# Editing a minibinder against a DUF190 protein

Our target is a DUF190 domain-containing protein from Bacteroidota, or possibly just one domain of it. The site we care about is an exposed beta strand, together with a neighbouring helical surface and several loops.

Here is the target: MEKPNEIAQMKIYVSSTDTFRGSLFYQAIAIEAKNSGIYGLTVYKGMFGFGVSSRHIDKKFWEPSEKTPIIIEMNDEREHLMKFINRIRPWFAETKKGFLVTITPSEFVLIKDQSGDTQIRTEDLDFVP

And here is our starting design, an 84-residue minibinder: MKQKIFTLKEKDGVALVFVNDDESEPIEIPDFDGKLLVFDSIEELEKYFKKIAKENGLELNYNGESVKYGDDIDLDEIIEKLES

A model of the two together, with the target as the first chain:
């Protein structure tokens, strides 16, 4: 209570085919996030797309590719997310690929506590930065 | 083995780009739009992100300092590192 934590949303962008120690990399990250007590995590998989920077993709843009981006979205206290990404940072050396992580400010409007009850943080709703 | 870390800051958020400091293979990074970016070198990657930063009014704060993967680093310090 005396030390409010910023809430953030972190997105980790990895390839769907990357592996880590015998498992798919995005699965390994998701498992580690759960074991670290990350409040919430969702994994998204892109089907297809196009952009001005897609130099090495030779397929029609509507056809799925085996090497598609996976987006791992996490919502938690910023400090917790930063500690998490710093702990798994060395894992990226084992994949030998680059990855992108974004961190944006967020707020919990409705949250469930450990008993599963929904809580509304009304004091935050009246605050305008 | 070493890693380069780049940051792109806007008013409220930051993007971190982690790449191996290994010039033997092309660099593959998923894009913000869910596309796969491929660069022939770290230099080409830097040019691309500098272009993106300029086009979107973003600040490129950290210019790819190499760190060892086993080093204990402060990512917040890296994010706040200034580019003059």
């Amino acid at each position: 209570m005396e030390k409010p934590n910023e809430i953030a949303q972190m997105k980790i962008y990895v390839s769907s085919t990357d592996t880590f120690r015998g498992s798919l990399f995005y699965q390994a990250i998701a498992i580690e996030a759960k074991n670290s007590g990350i409040y919430g995590l969702t994994v998204y998989k892109g089907m297809f797309g196009f952009g001005v920077s897609s130099r090495h993709i030779d397929k029609k843009f509507w056809e799925p590719s085996e090497k598609t981006p996976i987006i791992i979205e996490m919502n938690d206290e910023r400090e917790h997310l930063m500690k998490f990404i710093n702990r798994i940072r060395p894992w990226f050396a084992e994949t030998k690929k680059g990855f992108l992580v974004t961190i944006t400010p967020s707020e919990f409007v409705l949250i469930k506590d450990q008993s599963g009850d929904t809580q509304i943080r009304t004091e935050d709703l009246d605050f305008v930065p | 083995m070493k890693q380069k870390i780049f940051t792109l800051k806007e008013k409220d958020g930051v993007a971190l780009v982690f790449v191996n400091d290994d010039e033997s293979e092309p660099i593959e990074i998923p894009d913000f739009d869910g596309k796969l970016l491929v660069f022939d070198s770290i230099e080409e990657l830097e040019k691309y992100f500098k272009k993106i930063a300029k086009e979107n009014g973003l600040e490129l704060n950290y210019n790819g300092e190499s760190v060892k993967y086993g080093d204990d680093i402060d990512l917040d310090e890296i994010i706040e590192k200034l580019e003059s």

Every structure and effect on binding here is a computed prediction, presumably a reasonable guess, and nothing has been measured.

Let's get oriented. The binder's second strand pairs with the target, backbone to backbone: binder Val14, Leu16 and Phe18 hydrogen bond to target Ile103, Val101 and Phe99, respectively. On one side, the binder's third strand runs past target Gly98. On the other, a binder loop and the second helix meet the target's helical surface, from Arg78 to Ala93.

A script chooses the edits, always in the binder. Each mutant is made from the running best and compared with it. The edits come in pairs, so we need to be careful about assigning credit.

## The flanks of the interface

We begin with Phe32 to Leu, in a loop, and Leu75 to Phe, in the second helix. By the score, this mutant is about level with the starting design, which remains the running best.

Phe32 rests against target Leu100 and Thr102, while the smaller leucine reaches only Leu100. The new ring at 75 keeps target Met82 and Asn86 and adds Ile85. Elsewhere, binder Lys68 gains a backbone hydrogen bond to target Arg89, and binder Tyr48 leaves target Ser53. The gains and losses may simply cancel.

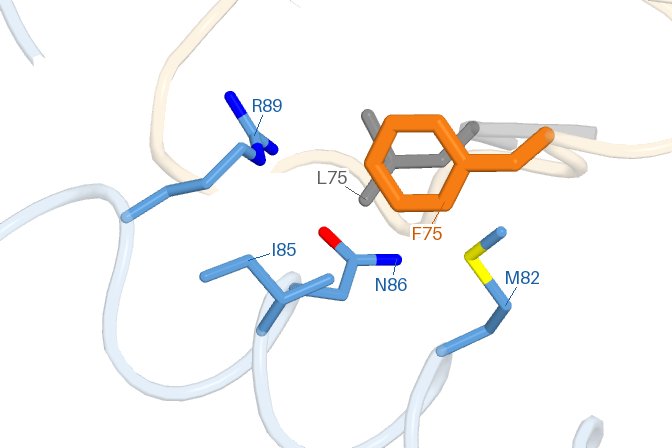
Leu75 to Phe, with the old side chain in gray, the new one in orange, and target Met82, Ile85, Asn86 and Arg89 in blue. In every panel, a dashed line is a polar contact in that particular model; the discussion ignores those that don't recur across predictions.

Next, take Glu28 to Asp, in the third strand, with Tyr69 to Asp, in a loop. The result is far inferior by the score.

Glu28 forms salt bridges with target Lys67 and Lys97 and a backbone hydrogen bond with Gly98, while Tyr69 covers target Pro90 and Ala93. The mutant cannot be placed reliably, so we reason from those old contacts. Aspartate keeps the charge at 28 but may be too short, and at 69 it offers a charge to a nonpolar patch.

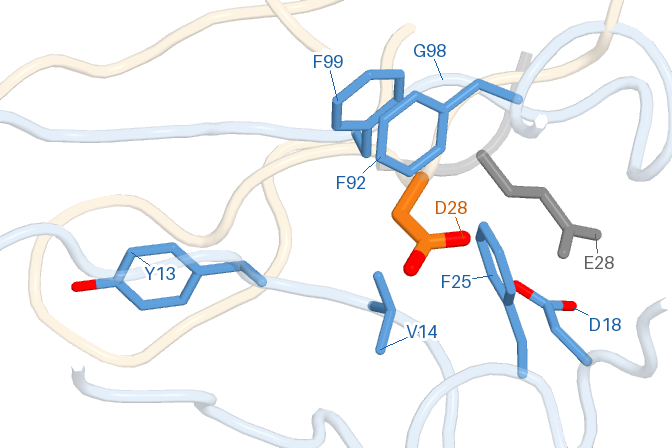
Glu28 to Asp, overlaid on the earlier pose, with target residues including Tyr13, Val14, Gly98 and Phe99.

What about Phe39 to Thr, in the fourth strand, with Ile73 to Gln, in a loop? This one is inferior by the score, and its position on the target is uncertain.

Ile73 lies against target Arg89 and hydrogen bonds through its backbone to target Asn86. Arginine has a hydrocarbon stem, which may suit isoleucine better than glutamine. Phe39 has no lasting target contact, so any cost there would probably come through the binder's own fold.

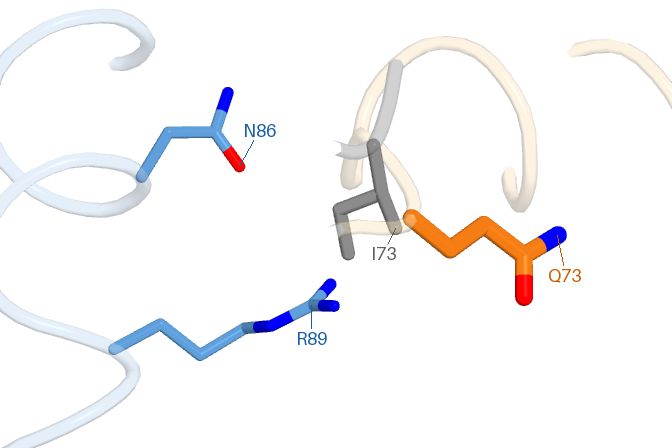
Ile73 to Gln, beside target Asn86 and Arg89.

## The paired strand and its neighbours

Now we try Leu16 to Ile, in the second strand, and Glu65 to Ile, in the fifth. The score marks the mutant as inferior.

Leu16 sits in the middle of the strand pairing, opposite target Val101, whereas Glu65 makes no consistent contact. Isoleucine usually suits a strand and could form the same backbone bond, yet no dependable complex emerges. The contacts don't explain this one.

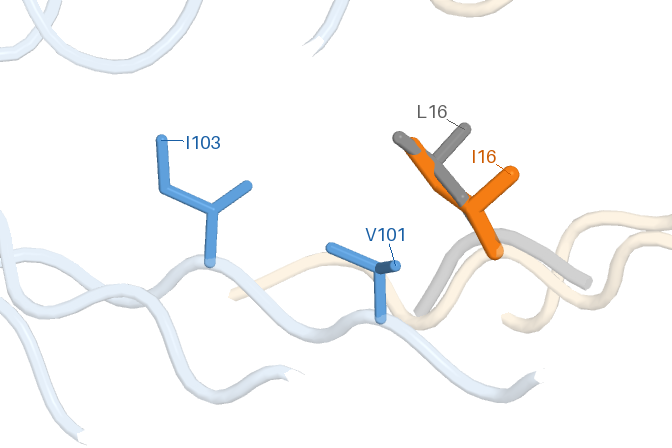
Leu16 to Ile, with target Val101 and Ile103.

Suppose we combine Leu16 to Met with Val38 to Thr, in the fourth strand. That is far inferior by the score.

Both original residues use their backbones, Leu16 with target Val101 and Val38 with target Arg55, and we have no trustworthy placement for their replacements. Perhaps flexible methionine or polar threonine gives poorer support to the sheet that presents those backbones.

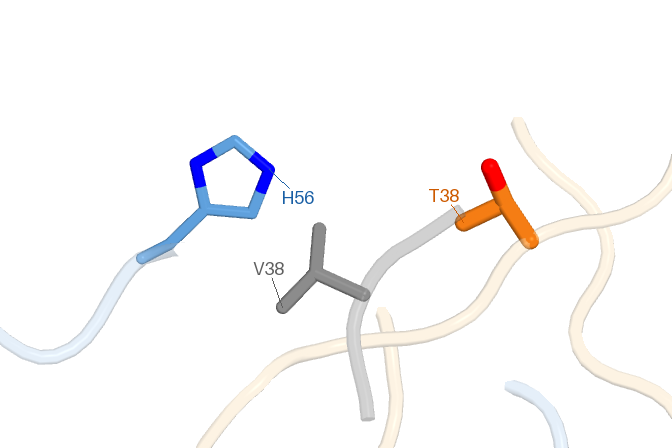
Val38 to Thr, superimposed on the earlier pose, near target His56.

Our next pair is Ile5 to Gly, in the first strand, and Gly13 to Ile, in the second. By the score, it comes out far inferior.

Beforehand, Ile5 only grazes target Arg89, and Gly13 just brushes target Ile103, Thr104 and Pro105. Afterwards, the docking is unclear. Glycine may loosen the first strand, or branched isoleucine may fit badly at 13; we can't separate the two.

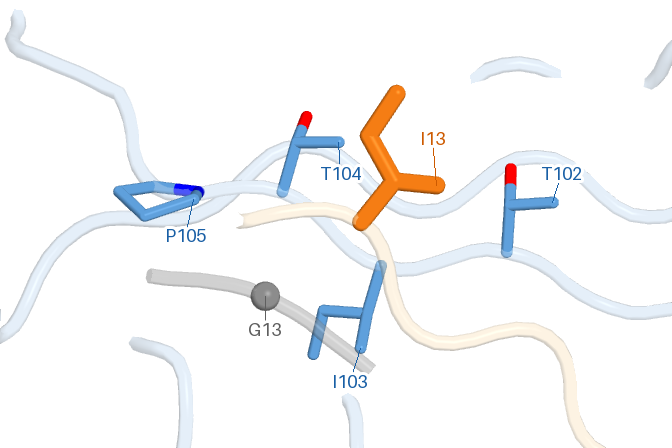
Gly13 to Ile, alongside target Thr102 through Pro105.

Then comes Phe18 to Ser, in the second strand, with Val38 to Tyr. We get a mutant that is far inferior by the score.

Besides pairing with target Phe99, Phe18 lays its ring against target Arg89 and Val101. Serine is too small to fill that space, and tyrosine might disturb the backbone bond from position 38 to target Arg55. Both ideas are inferences, since the mutant has no convincing bound arrangement.

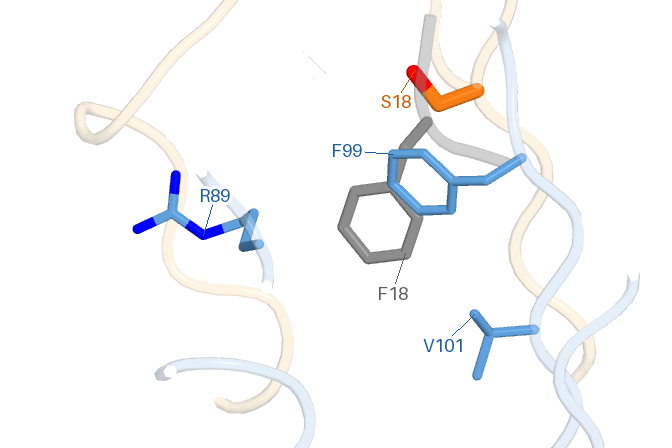
Phe18 to Ser, among target Arg89, Phe99 and Val101.

Consider Asn20 to Ser, in the second strand, and Lys35 to Trp, in the fourth. Together they are inferior by the score, and by a wide margin.

Asn20 touches target Lys96. Lys35 lies against target Gly49 and Phe50 and hydrogen bonds to the Gly49 backbone. Bulky tryptophan would probably struggle to copy lysine's flexible reach, and serine may fall short, but the new contacts are too uncertain to read.

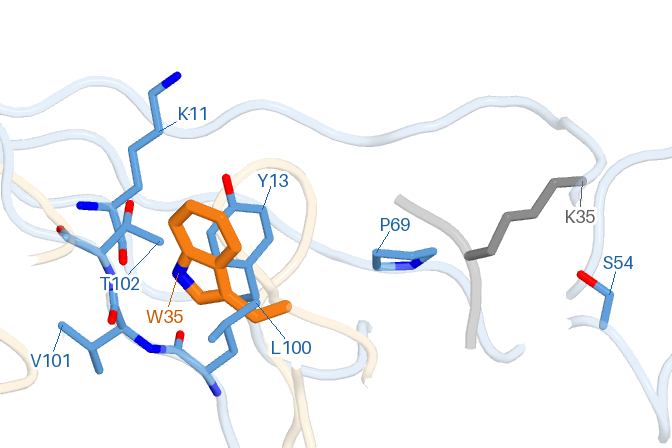
Lys35 to Trp, laid onto the earlier pose, with target residues including Tyr13, Pro69 and Leu100.

## The third strand and the surrounding surface

Now take Gly13 to Gln with Pro30 to Phe, in the third strand. This mutant is far superior by the score and becomes the running best, so both edits carry forward.

Gln13, like the glycine, only skims target Ile103 through Pro105. The visible change is at 30. Proline touches target Tyr13 and Val14, whereas phenylalanine leaves Tyr13 and spreads across target Val14, Ser15, Thr68 and Pro69. Next door, binder Ile29 picks up target Leu100.

Plausibly, the ring covers surface that proline cannot reach, and removing proline lets the strand settle. The contacts point to Phe30, although Gln13 may contribute.

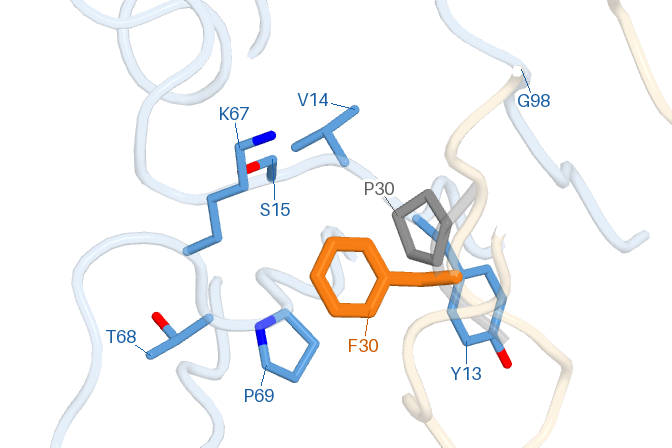
Pro30 to Phe, with target residues including Tyr13, Val14, Ser15, Thr68 and Pro69.

On that background, we make Asp12 to Tyr, in a loop, and Leu75 to Tyr. The score rates this far inferior to the new running best.

Position 12 touches target Pro105 either way. Leu75 now touches only target Asn86, and tyrosine adds target Met82 and Ile85, plus a hydrogen bond to Asn86. Binder Phe30 and Lys68 gain contacts too. But binder Val14, Phe18 and Lys35 lose their packing against target Ile103, Phe92 and Phe50, respectively. Gains at the rim may be coming at the expense of the centre.

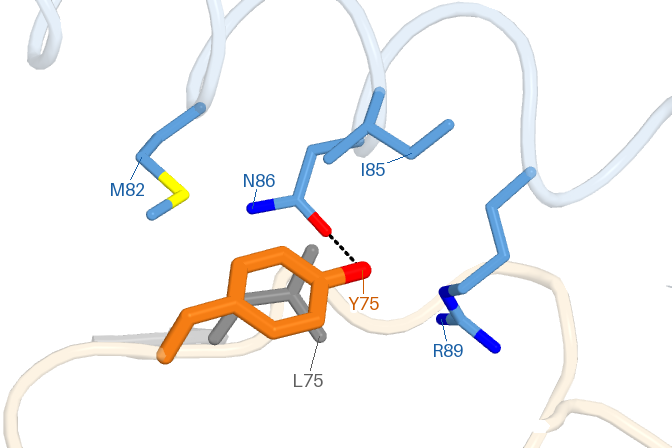
Leu75 to Tyr, facing target Met82, Ile85, Asn86 and Arg89.

Let's pair Asp12 to Tyr with Ile73 to Val instead. The mutant is again far inferior by the score.

Both positions keep their contacts, 12 with target Pro105 and 73 with target Asn86 and Arg89. Binder Gln13 gains a hydrogen bond to target Thr104, while binder Val38 leaves target His56 and binder Asp40 loses a salt bridge to target Arg55. Tyr12 is common to this mutant and the previous one, which makes it a suspect, but we haven't seen it alone.

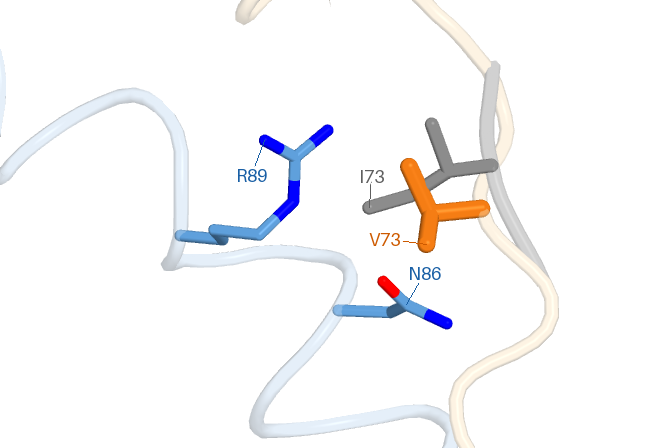
Ile73 to Val, next to target Asn86 and Arg89.

Here is Leu37 to Val, in the fourth strand, with Tyr62 to Lys, in a loop. By the score it is superior, and both edits join the running best.

Leu37 touches target Ser53 in the starting design, but by this stage neither position holds a stable target contact, before or after editing. So the contacts offer no explanation. Valine favors strands and lysine suits exposed loops, so the benefit might lie within the binder itself.

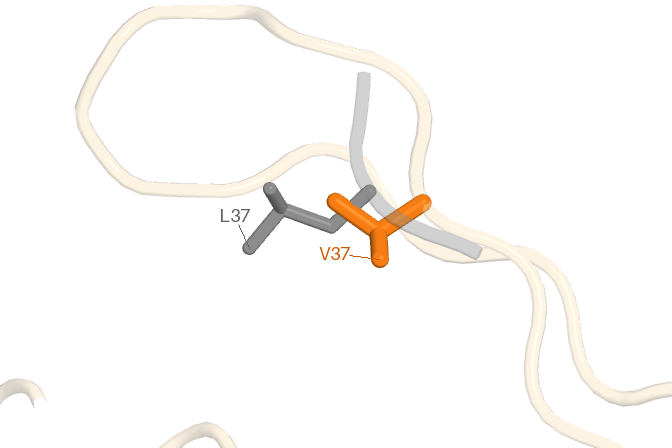
Leu37 to Val, with no target residue close enough to be drawn.

## The target's lysines and the central packing

We turn to Glu28 to Arg, together with Ile73 to Tyr. This combination proves far inferior by the score, with no reliable docked structure.

Glu28 bridges target Lys67 and Lys97, so arginine would put a positive charge beside positive partners. Repulsion is a reasonable inference, though tyrosine may also fit poorly where Ile73 meets target Arg89.

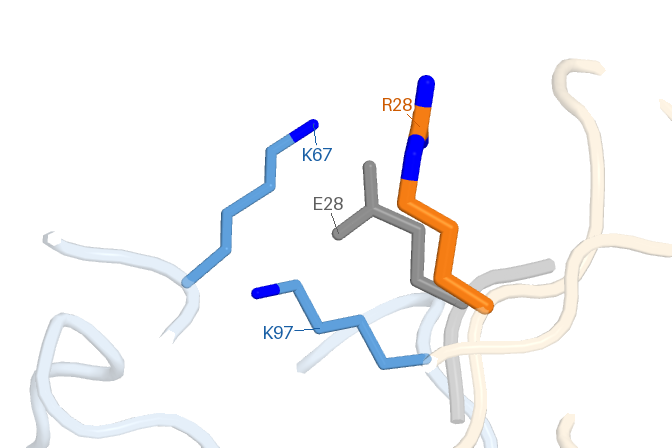
Glu28 to Arg, with target Lys67 and Lys97.

What happens with Leu16 to Tyr and Glu28 to Pro? The score finds this mutant far inferior, and where it sits is unresolved.

Proline has neither the charge for the target's lysines nor a backbone NH, so it may also disrupt the pairing with target Gly98. Leu16, which by now also rests on target Ile103, gives way to a larger ring. Every replacement at 16 appears in an inferior mutant, suggesting that leucine's particular shape matters, though each has a partner edit.

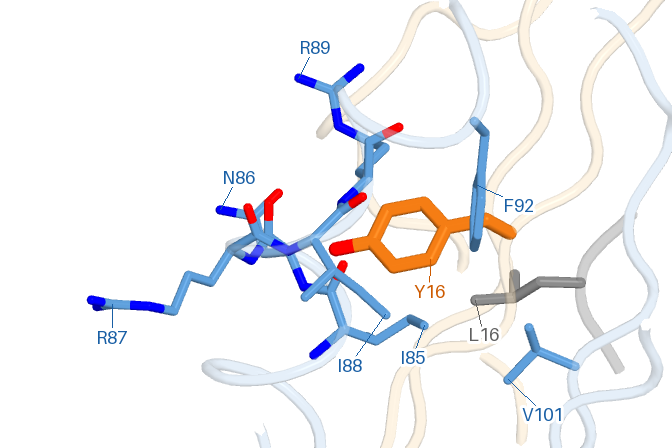
Leu16 to Tyr, overlaid on the earlier pose, with target residues including Ile85, Arg89, Phe92 and Val101.

Next we have Phe18 to Leu and Ile73 to Trp. By the score, the pair is far inferior to the running best.

Here Phe18 nestles among target Ile85, Arg89, Phe92 and Val101. Leucine keeps only Phe92, along with the backbone bond to target Phe99. Trp73 still touches target Arg89 but loses the backbone bond to Asn86. Binder Gln13 and Asn20 gain hydrogen bonds, while binder Val14 and Leu16 stop packing against target Ile103, and binder Tyr69 leaves target Pro90. The new polar contacts apparently cannot make up for a looser centre.

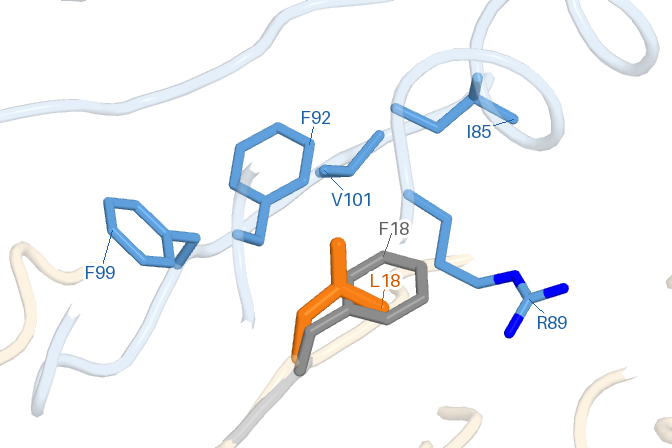
Phe18 to Leu, surrounded by target Ile85, Arg89, Phe92, Phe99 and Val101.

Now try Gln13 to Gly and Phe30 to Pro, restoring the starting residues at both positions. The mutant is far inferior by the score.

Gln13, which now rests against target Thr104, gives way to a glancing contact. Proline returns to target Tyr13 and Val14, giving up Ser15, Thr68 and Pro69, and binder Ile29 loses target Leu100. This supports the value of the pair, still without separating its members.

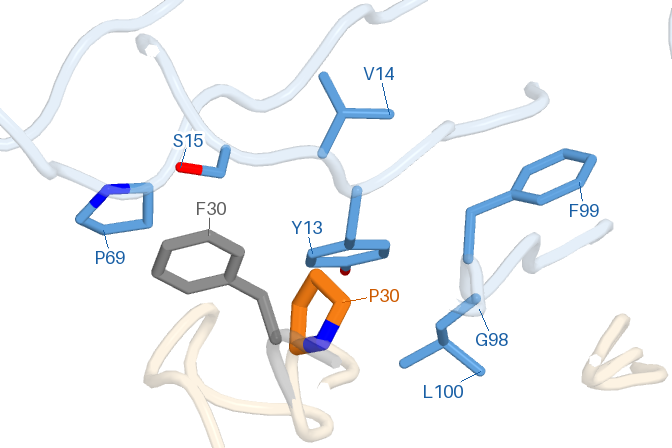
Phe30 to Pro, with target residues including Tyr13, Val14, Ser15, Pro69 and Leu100.

## The interface as a whole

The overall best carries Gly13 to Gln, Pro30 to Phe, Leu37 to Val and Tyr62 to Lys. It is far superior to the start by the score, and its interface is predicted with confidence.

Here is its sequence: MKQKIFTLKEKDQVALVFVNDDESEPIEIFDFDGKLVVFDSIEELEKYFKKIAKENGLELNKNGESVKYGDDIDLDEIIEKLES

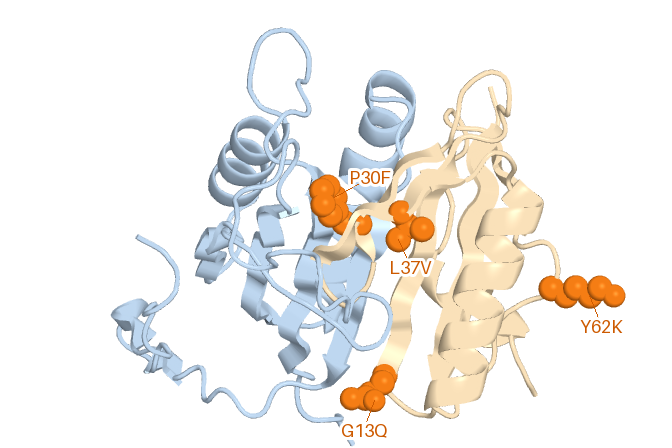
The whole final complex, with the target in pale blue, the binder in pale orange, and side chains that differ from the start as orange spheres.

So what does this target want? Bearing in mind that the evidence comes from paired edits, the predictions favor a binder strand that pairs with target Phe99, Val101 and Ile103. That strand carries nonpolar side chains: Val14, Leu16 and an aromatic Phe18 reaching toward the target's helical surface.

Beside it, they favor glutamate at binder position 28 for target Lys67 and Lys97, and phenylalanine at 30 for the patch around target Pro69, accompanied by glutamine at 13. On the helical side, they favor keeping binder Tyr69 and Ile73 against target Arg89. Binder Val37 and Lys62 appear to help indirectly.

The predictions disfavor shrinking Phe18, replacing Leu16 or Ile73, shortening Glu28 or removing its negative charge, and putting tyrosine at 12 or proline at 28 or 30. Extra contacts at the rim, as at binder position 75, bring no predicted gain in these mutants, so protect the strand pairing and its surrounding packing first.